Client: What is the target, and where does the binder sit?

Consultant: It is a glycolipid transfer protein domain-containing protein from a flowering plant (Mesangiospermae). The site is a largely nonpolar patch of helices and loops, with charged residues nearby.

Client: Here is the target sequence: MDEDDEFEDAGTGTPLSAIAEAFEELSSNHDLMLKPFCHACSYVSVLFGSLGIAFKFAELEYVSKVRDLTEASEIFGSLNSILDYDVRNDTVRTPGSLSRNLRRVRQGLDLIRALFQNFLSTYDDSLKEAASMAYAKVCAPYHTWAVRTAVSAGMCALPTRDQLLIKLNETDDSAEREMRRYIDASLPIIEYIDKLYISRNISLDW

And this is the starting minibinder, 70 residues long: MTLDELIAELKDEISKIETKLAENPDAPERADPLDDPIGGDRSPSGTNRSSARYALRYAKFVLANVEAQR

Structure prediction before any mutation:
Amino acid sequence: MDEDDEFEDAGTGTPLSAIAEAFEELSSNHDLMLKPFCHACSYVSVLFGSLGIAFKFAELEYVSKVRDLTEASEIFGSLNSILDYDVRNDTVRTPGSLSRNLRRVRQGLDLIRALFQNFLSTYDDSLKEAASMAYAKVCAPYHTWAVRTAVSAGMCALPTRDQLLIKLNETDDSAEREMRRYIDASLPIIEYIDKLYISRNISLDW
Amino acid sequence: MTLDELIAELKDEISKIETKLAENPDAPERADPLDDPIGGDRSPSGTNRSSARYALRYAKFVLANVEAQR
Repeated sequence: MDEDDEFEDAGTGTPLSAIAEAFEELSSNHDLMLKPFCHACSYVSVLFGSLGIAFKFAELEYVSKVRDLTEASEIFGSLNSILDYDVRNDTVRTPGSLSRNLRRVRQGLDLIRALFQNFLSTYDDSLKEAASMAYAKVCAPYHTWAVRTAVSAGMCALPTRDQLLIKLNETDDSAEREMRRYIDASLPIIEYIDKLYISRNISLDW
Repeated sequence: MTLDELIAELKDEISKIETKLAENPDAPERADPLDDPIGGDRSPSGTNRSSARYALRYAKFVLANVEAQR
């Protein structure tokens, strides 16, 4: 991508391009700051709203946790600082804690990454397989039987591939390009978040 | 899957969750049903009441939207 293309693209194209740009701007090399992270996550919230009723389970969870983290960004500067706070207070897994909320937001980011990967690797008109595989990989191990059962049934209500692209104002070619950008940009952020827990000897079985 | 088949499946899954919840009145509660990952199924009943209520709300929302398409 050359400078002229980037300059002429005002970055106001589509929801996917806005998400990709936001995550490309995040730094994964050092302390990830909470406020820019939450800002980037807010673009993904819009995408969850666009995925329809089948993803309502993820939208409701994701949006509320991003809101809670955004409020906390007035006090905490970095993702490391919320982990340090919760470790010190032995509240990392406590319902409502910032570290538990961050874990849930990370699940939403990874769910979308897996969905896009599956979307790009299949030619099916239906999103059911792509979404079901993403859910099974990313969320199902951490959900109760009741939630998994309800979500599995709800996946049959997904829009078609074309209906989704229309909602996102994308063509096949542009969707592939922008989804690939998100996949590539989000993966190191997701890995960085996981390392925040692992480096503090917190297992990720929750 | 046809629309009628999906409606029947959703109703069946809703009924299963409601029955299990009614059969386990002492099942534990959680403040946020999705905050009980693998551990949420560790109750003696195998059911987390908050998670089950969340699942019912979601499944009923989907059912209502699918039925509106008839």

How should I read the comparisons?

Consultant: All structures and shifts in binding come from computation, not measurement. Each step is compared with the parent sequence, meaning the best design so far.

Client: What does A55L do, in the binder's second helix?

Consultant: It is predicted to bind far worse. A55 rests against target A146 and V147, and with leucine the binder cannot be placed with confidence. The spot probably lacks room for a larger side chain.

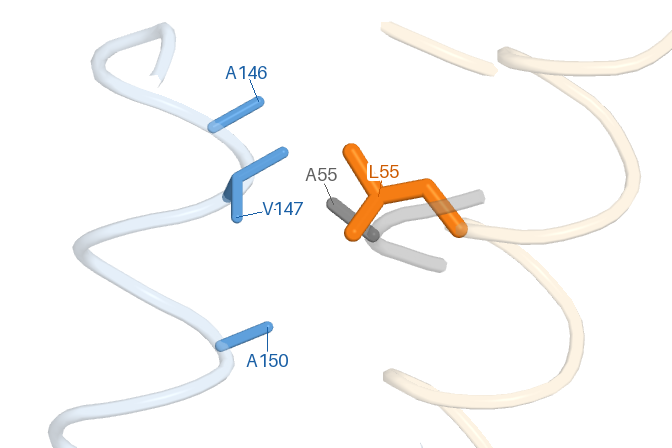
A55L, with the old side chain gray, the new one orange, and target A146, V147 and A150 blue. Dashes in these pictures mark polar contacts in a single prediction; some don't hold up in repeat predictions, and the text doesn't count them.

Client: And A55V?

Consultant: Valine is predicted to bind worse. It keeps target V147 but loses A146, and the binder shifts, rearranging its first helix's contacts. Even a small branched side chain seems too much.

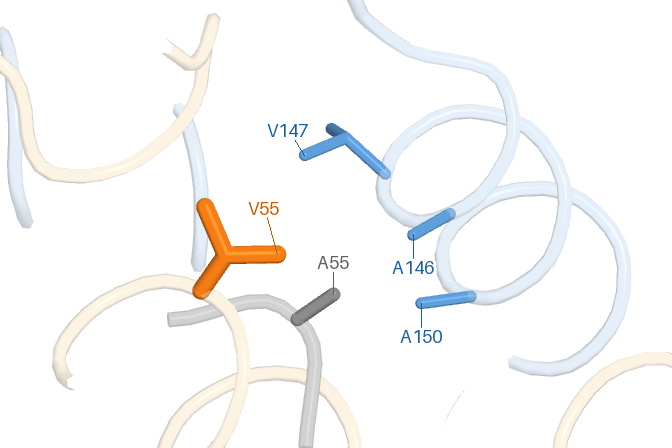
A55V beside target A146, V147 and A150.

Client: What about K16R, in the first helix?

Consultant: Predicted binding is far worse. Both side chains only graze target W145, so the local contacts don't explain it. Elsewhere, hydrogen bonds to the target backbone appear, but binder I17 leaves W145, binder D35 loses its salt bridge to target R100, and binder S51 its hydrogen bond to target T144.

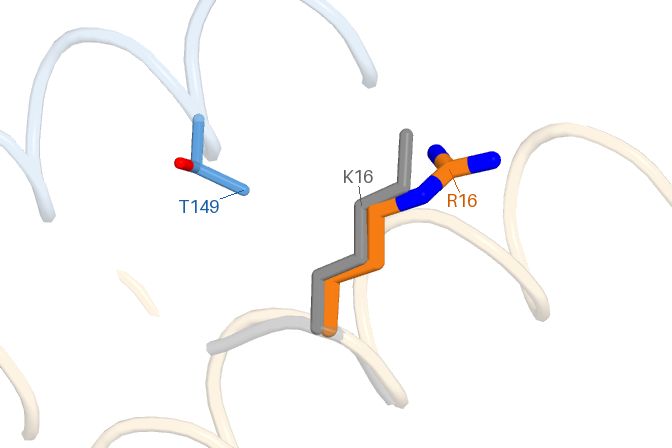
K16R near target T149, with the old binder laid onto the new pose.

Client: How does E13A fare, in the same helix?

Consultant: It is predicted to bind far better and becomes the parent sequence. Glutamate lies against target T149 and A153, while alanine touches only T149. The gain may come from removing a charge from a mostly nonpolar surface. Binder D32 also gains a salt bridge to target R100, and binder R57 meets target F57.

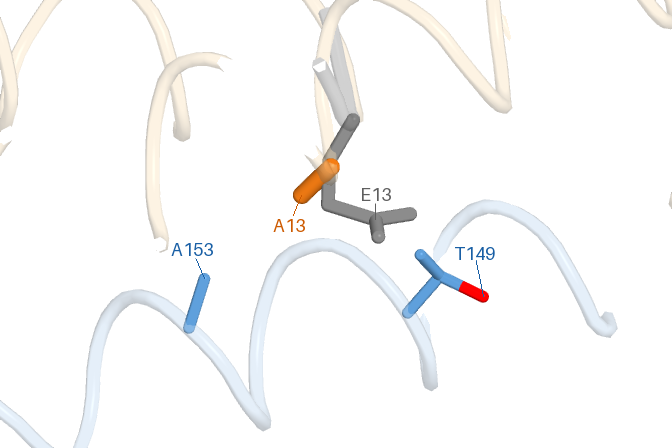
E13A beside target T149 and A153.

Client: What happens with A55Y?

Consultant: This variant is predicted to bind far worse. Alanine's fit against target A146 and V147 gives way to no reliable placement of the binder. Like leucine and valine, tyrosine is presumably too large.

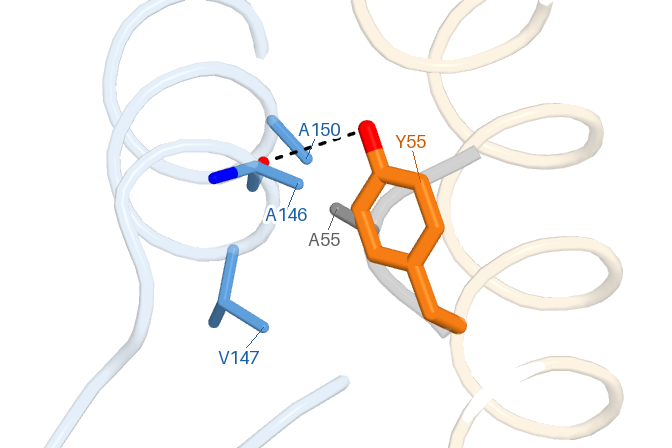
A55Y beside target A146, V147 and A150.

Client: And G39D, in the loop between the helices?

Consultant: Predicted binding is about the same, so glycine stays. Neither residue makes lasting contact with the target, which may explain the tolerance.

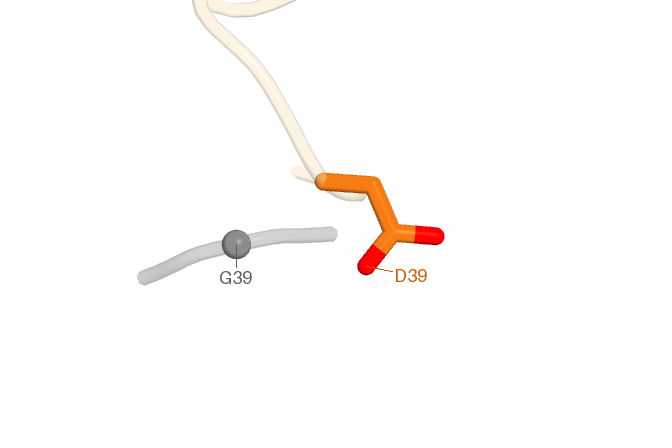
G39D, with no target residue close enough to draw.

Client: What does L6M do in the first helix?

Consultant: It makes little difference to predicted binding and is not kept. Methionine covers target C156 and A157 as leucine does, so either nonpolar chain appears to serve. Elsewhere, gains such as a salt bridge from binder E9 to target K128 come with losses such as binder M1's contact with C156.

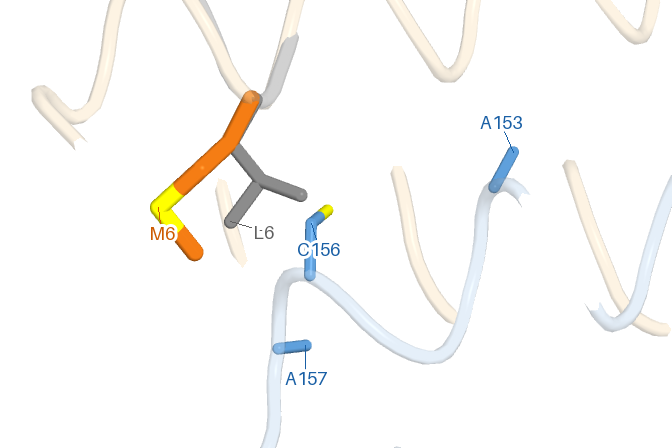
L6M beside target A153, C156 and A157.

Client: How about D36P, in the loop?

Consultant: Proline is predicted to bind better, and it joins E13A in the parent sequence. Aspartate touches target H143 and T144. Proline instead lies against target W206, while binder P37 takes up H143. Its nonpolar ring suits an aromatic partner and may also steady the loop.

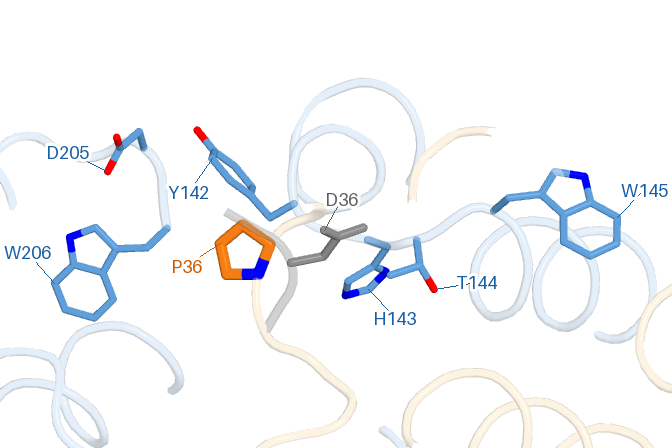
D36P among target Y142, H143, T144, W145, D205 and W206.

Client: What comes of N48L, further along the loop?

Consultant: The prediction is for worse binding. Leucine settles against target T144, which asparagine only brushes, but binder P37 loses target H143, and binder Y54 and Y58 lose packing against target F57 and A54, respectively. The added contact seems to cost fit elsewhere.

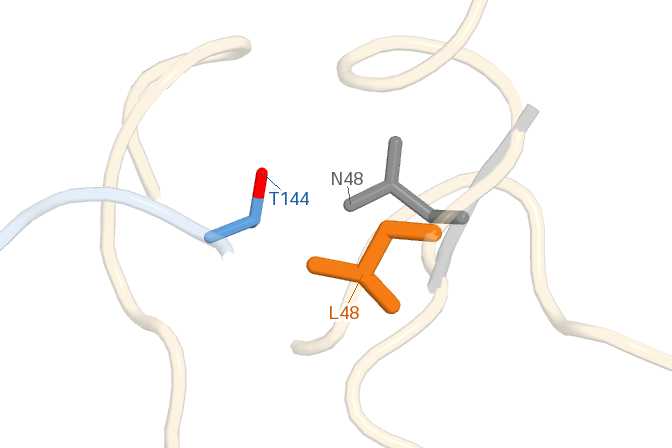
N48L beside target T144.

Client: And T47F next door?

Consultant: It is predicted to bind about as well as the parent sequence, which stands. Threonine touches target W145 and A146, and phenylalanine only W145. An aromatic ring here brings no evident advantage.

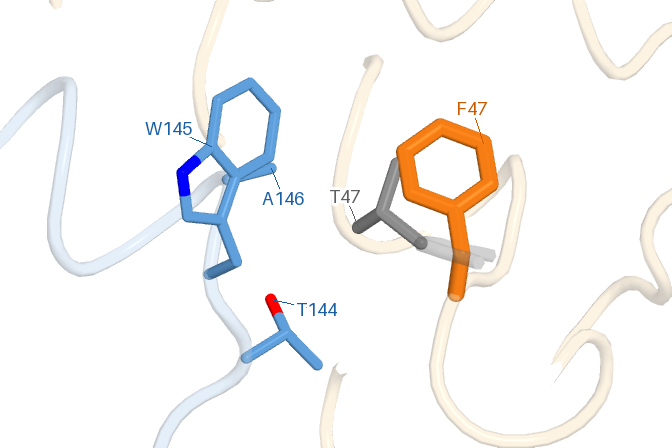
T47F beside target T144, W145 and A146.

Client: What does the loop change R42L do?

Consultant: Predicted binding holds level, and the change is not kept. Arginine hydrogen-bonds to the backbone of target P141 and, through its own backbone, to target R148. Leucine has no stable contact. Losing those bonds may be offset by removing a positive charge close to R148.

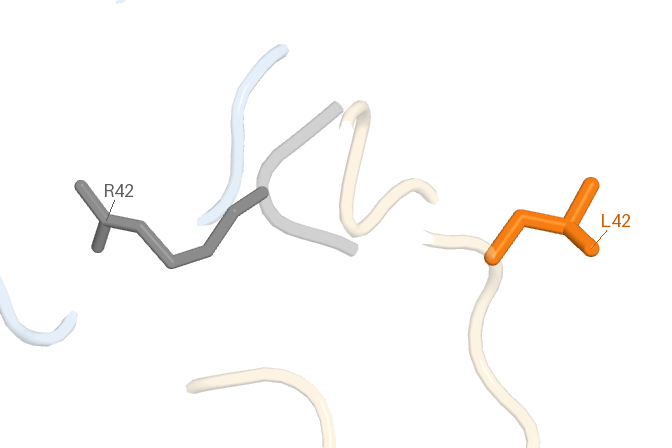
R42L, with the old binder laid onto the new pose and no target residue close enough to draw.

Client: What about A31W, earlier in the loop?

Consultant: That step is predicted to bind worse. Alanine just reaches target P95, whereas tryptophan finds no steady partner. Binder F61 loses target F57, while binder Y54 gains a hydrogen bond to that residue's backbone. These contacts leave the cause unclear.

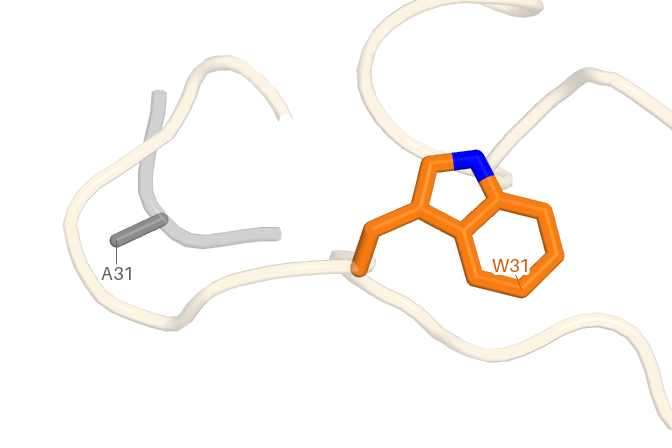
A31W, with the old binder laid onto the new pose and no target residue near enough to show.

Client: How does R42S compare?

Consultant: It leaves predicted binding essentially unchanged, so arginine stays. Serine keeps the backbone hydrogen bond to target R148, dropping both the bond to target P141 and the like charge, possibly another even trade.

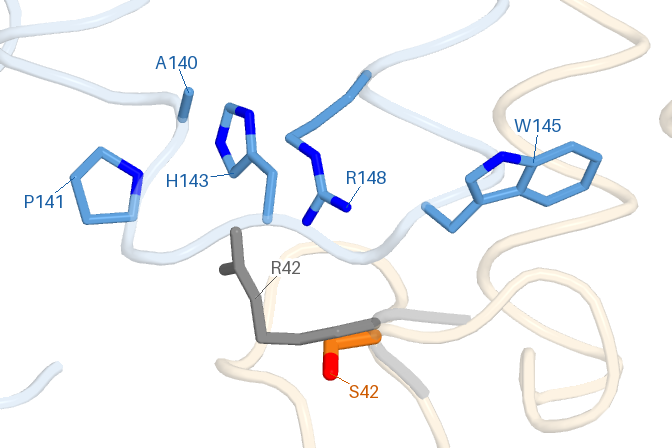
R42S among target A140, P141, H143, W145 and R148.

Client: And K20W, in the first helix?

Consultant: Tryptophan is predicted to bind better and enters the parent sequence. Both residues lie against target W145, but a broad aromatic ring probably covers it better than a flexible, charged lysine. Binder D32 also picks up target P95, and binder T47 target T144.

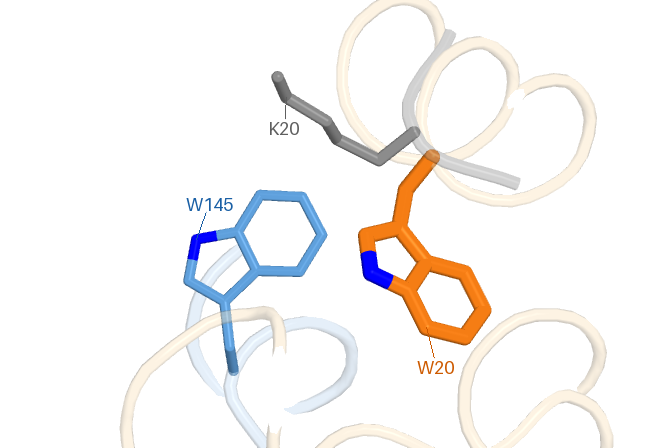
K20W beside target W145.

Client: What does R42T do?

Consultant: It is predicted to bind about the same and is not carried forward. In this parent sequence, arginine hydrogen-bonds to the backbone of target A140 and lies against target R148 despite their like charges. Threonine retains only the bond from its own backbone to R148, again suggesting that this side chain matters little.

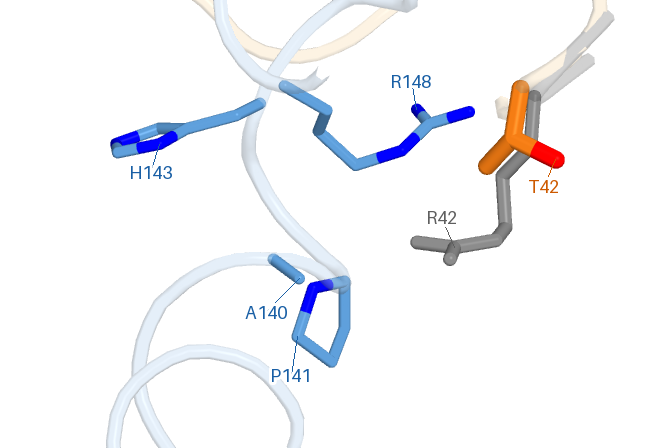
R42T among target A140, P141, H143 and R148.

Client: Which design is best overall?

Consultant: E13A/K20W/D36P, which has a confidently modelled interface and is predicted to bind far better than the start. Its sequence is: MTLDELIAELKDAISKIETWLAENPDAPERADPLDPPIGGDRSPSGTNRSSARYALRYAKFVLANVEAQR

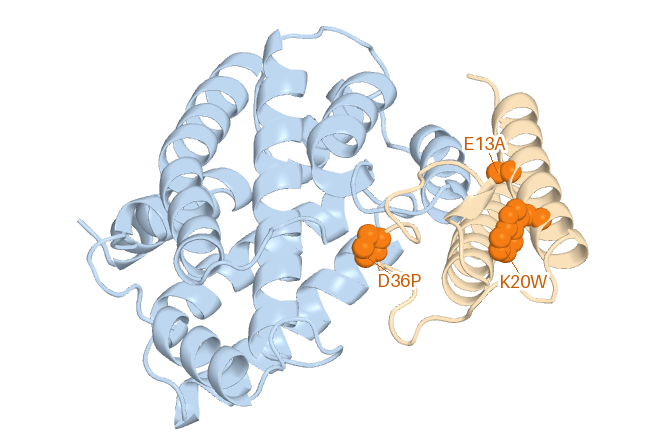
The whole complex, with the target pale blue, the binder pale orange and the E13A/K20W/D36P side chains as orange spheres.

Client: So what does this target want from a binder?

Consultant: The predictions favor a mostly nonpolar face on the first helix, with binder L6, L10, A13, I17 and W20 following the target from A157 back to W145. Position 13 does better small and uncharged, position 20 does better with tryptophan, and position 6 accepts leucine or methionine.

On the second helix, they favor alanine at 55, against target A146 and V147. Around it, binder S51 hydrogen-bonds to target T144, binder Y58 and F61 cover target F57, and binder V62 meets target I53, though no step varies these four.

In the loop, proline is favored at 36, against target Y142 and W206. The binder's acidic D32 and D35 pair with target R100, and D32 also with target R104. Binder positions 39, 42 and 47 tolerate the substitutions tried.

The predictions argue against anything larger than alanine at binder position 55, and against arginine at 16, leucine at 48 and tryptophan at 31. Added nonpolar bulk appears to help only where it meets a matching surface without disturbing the rest of the fit.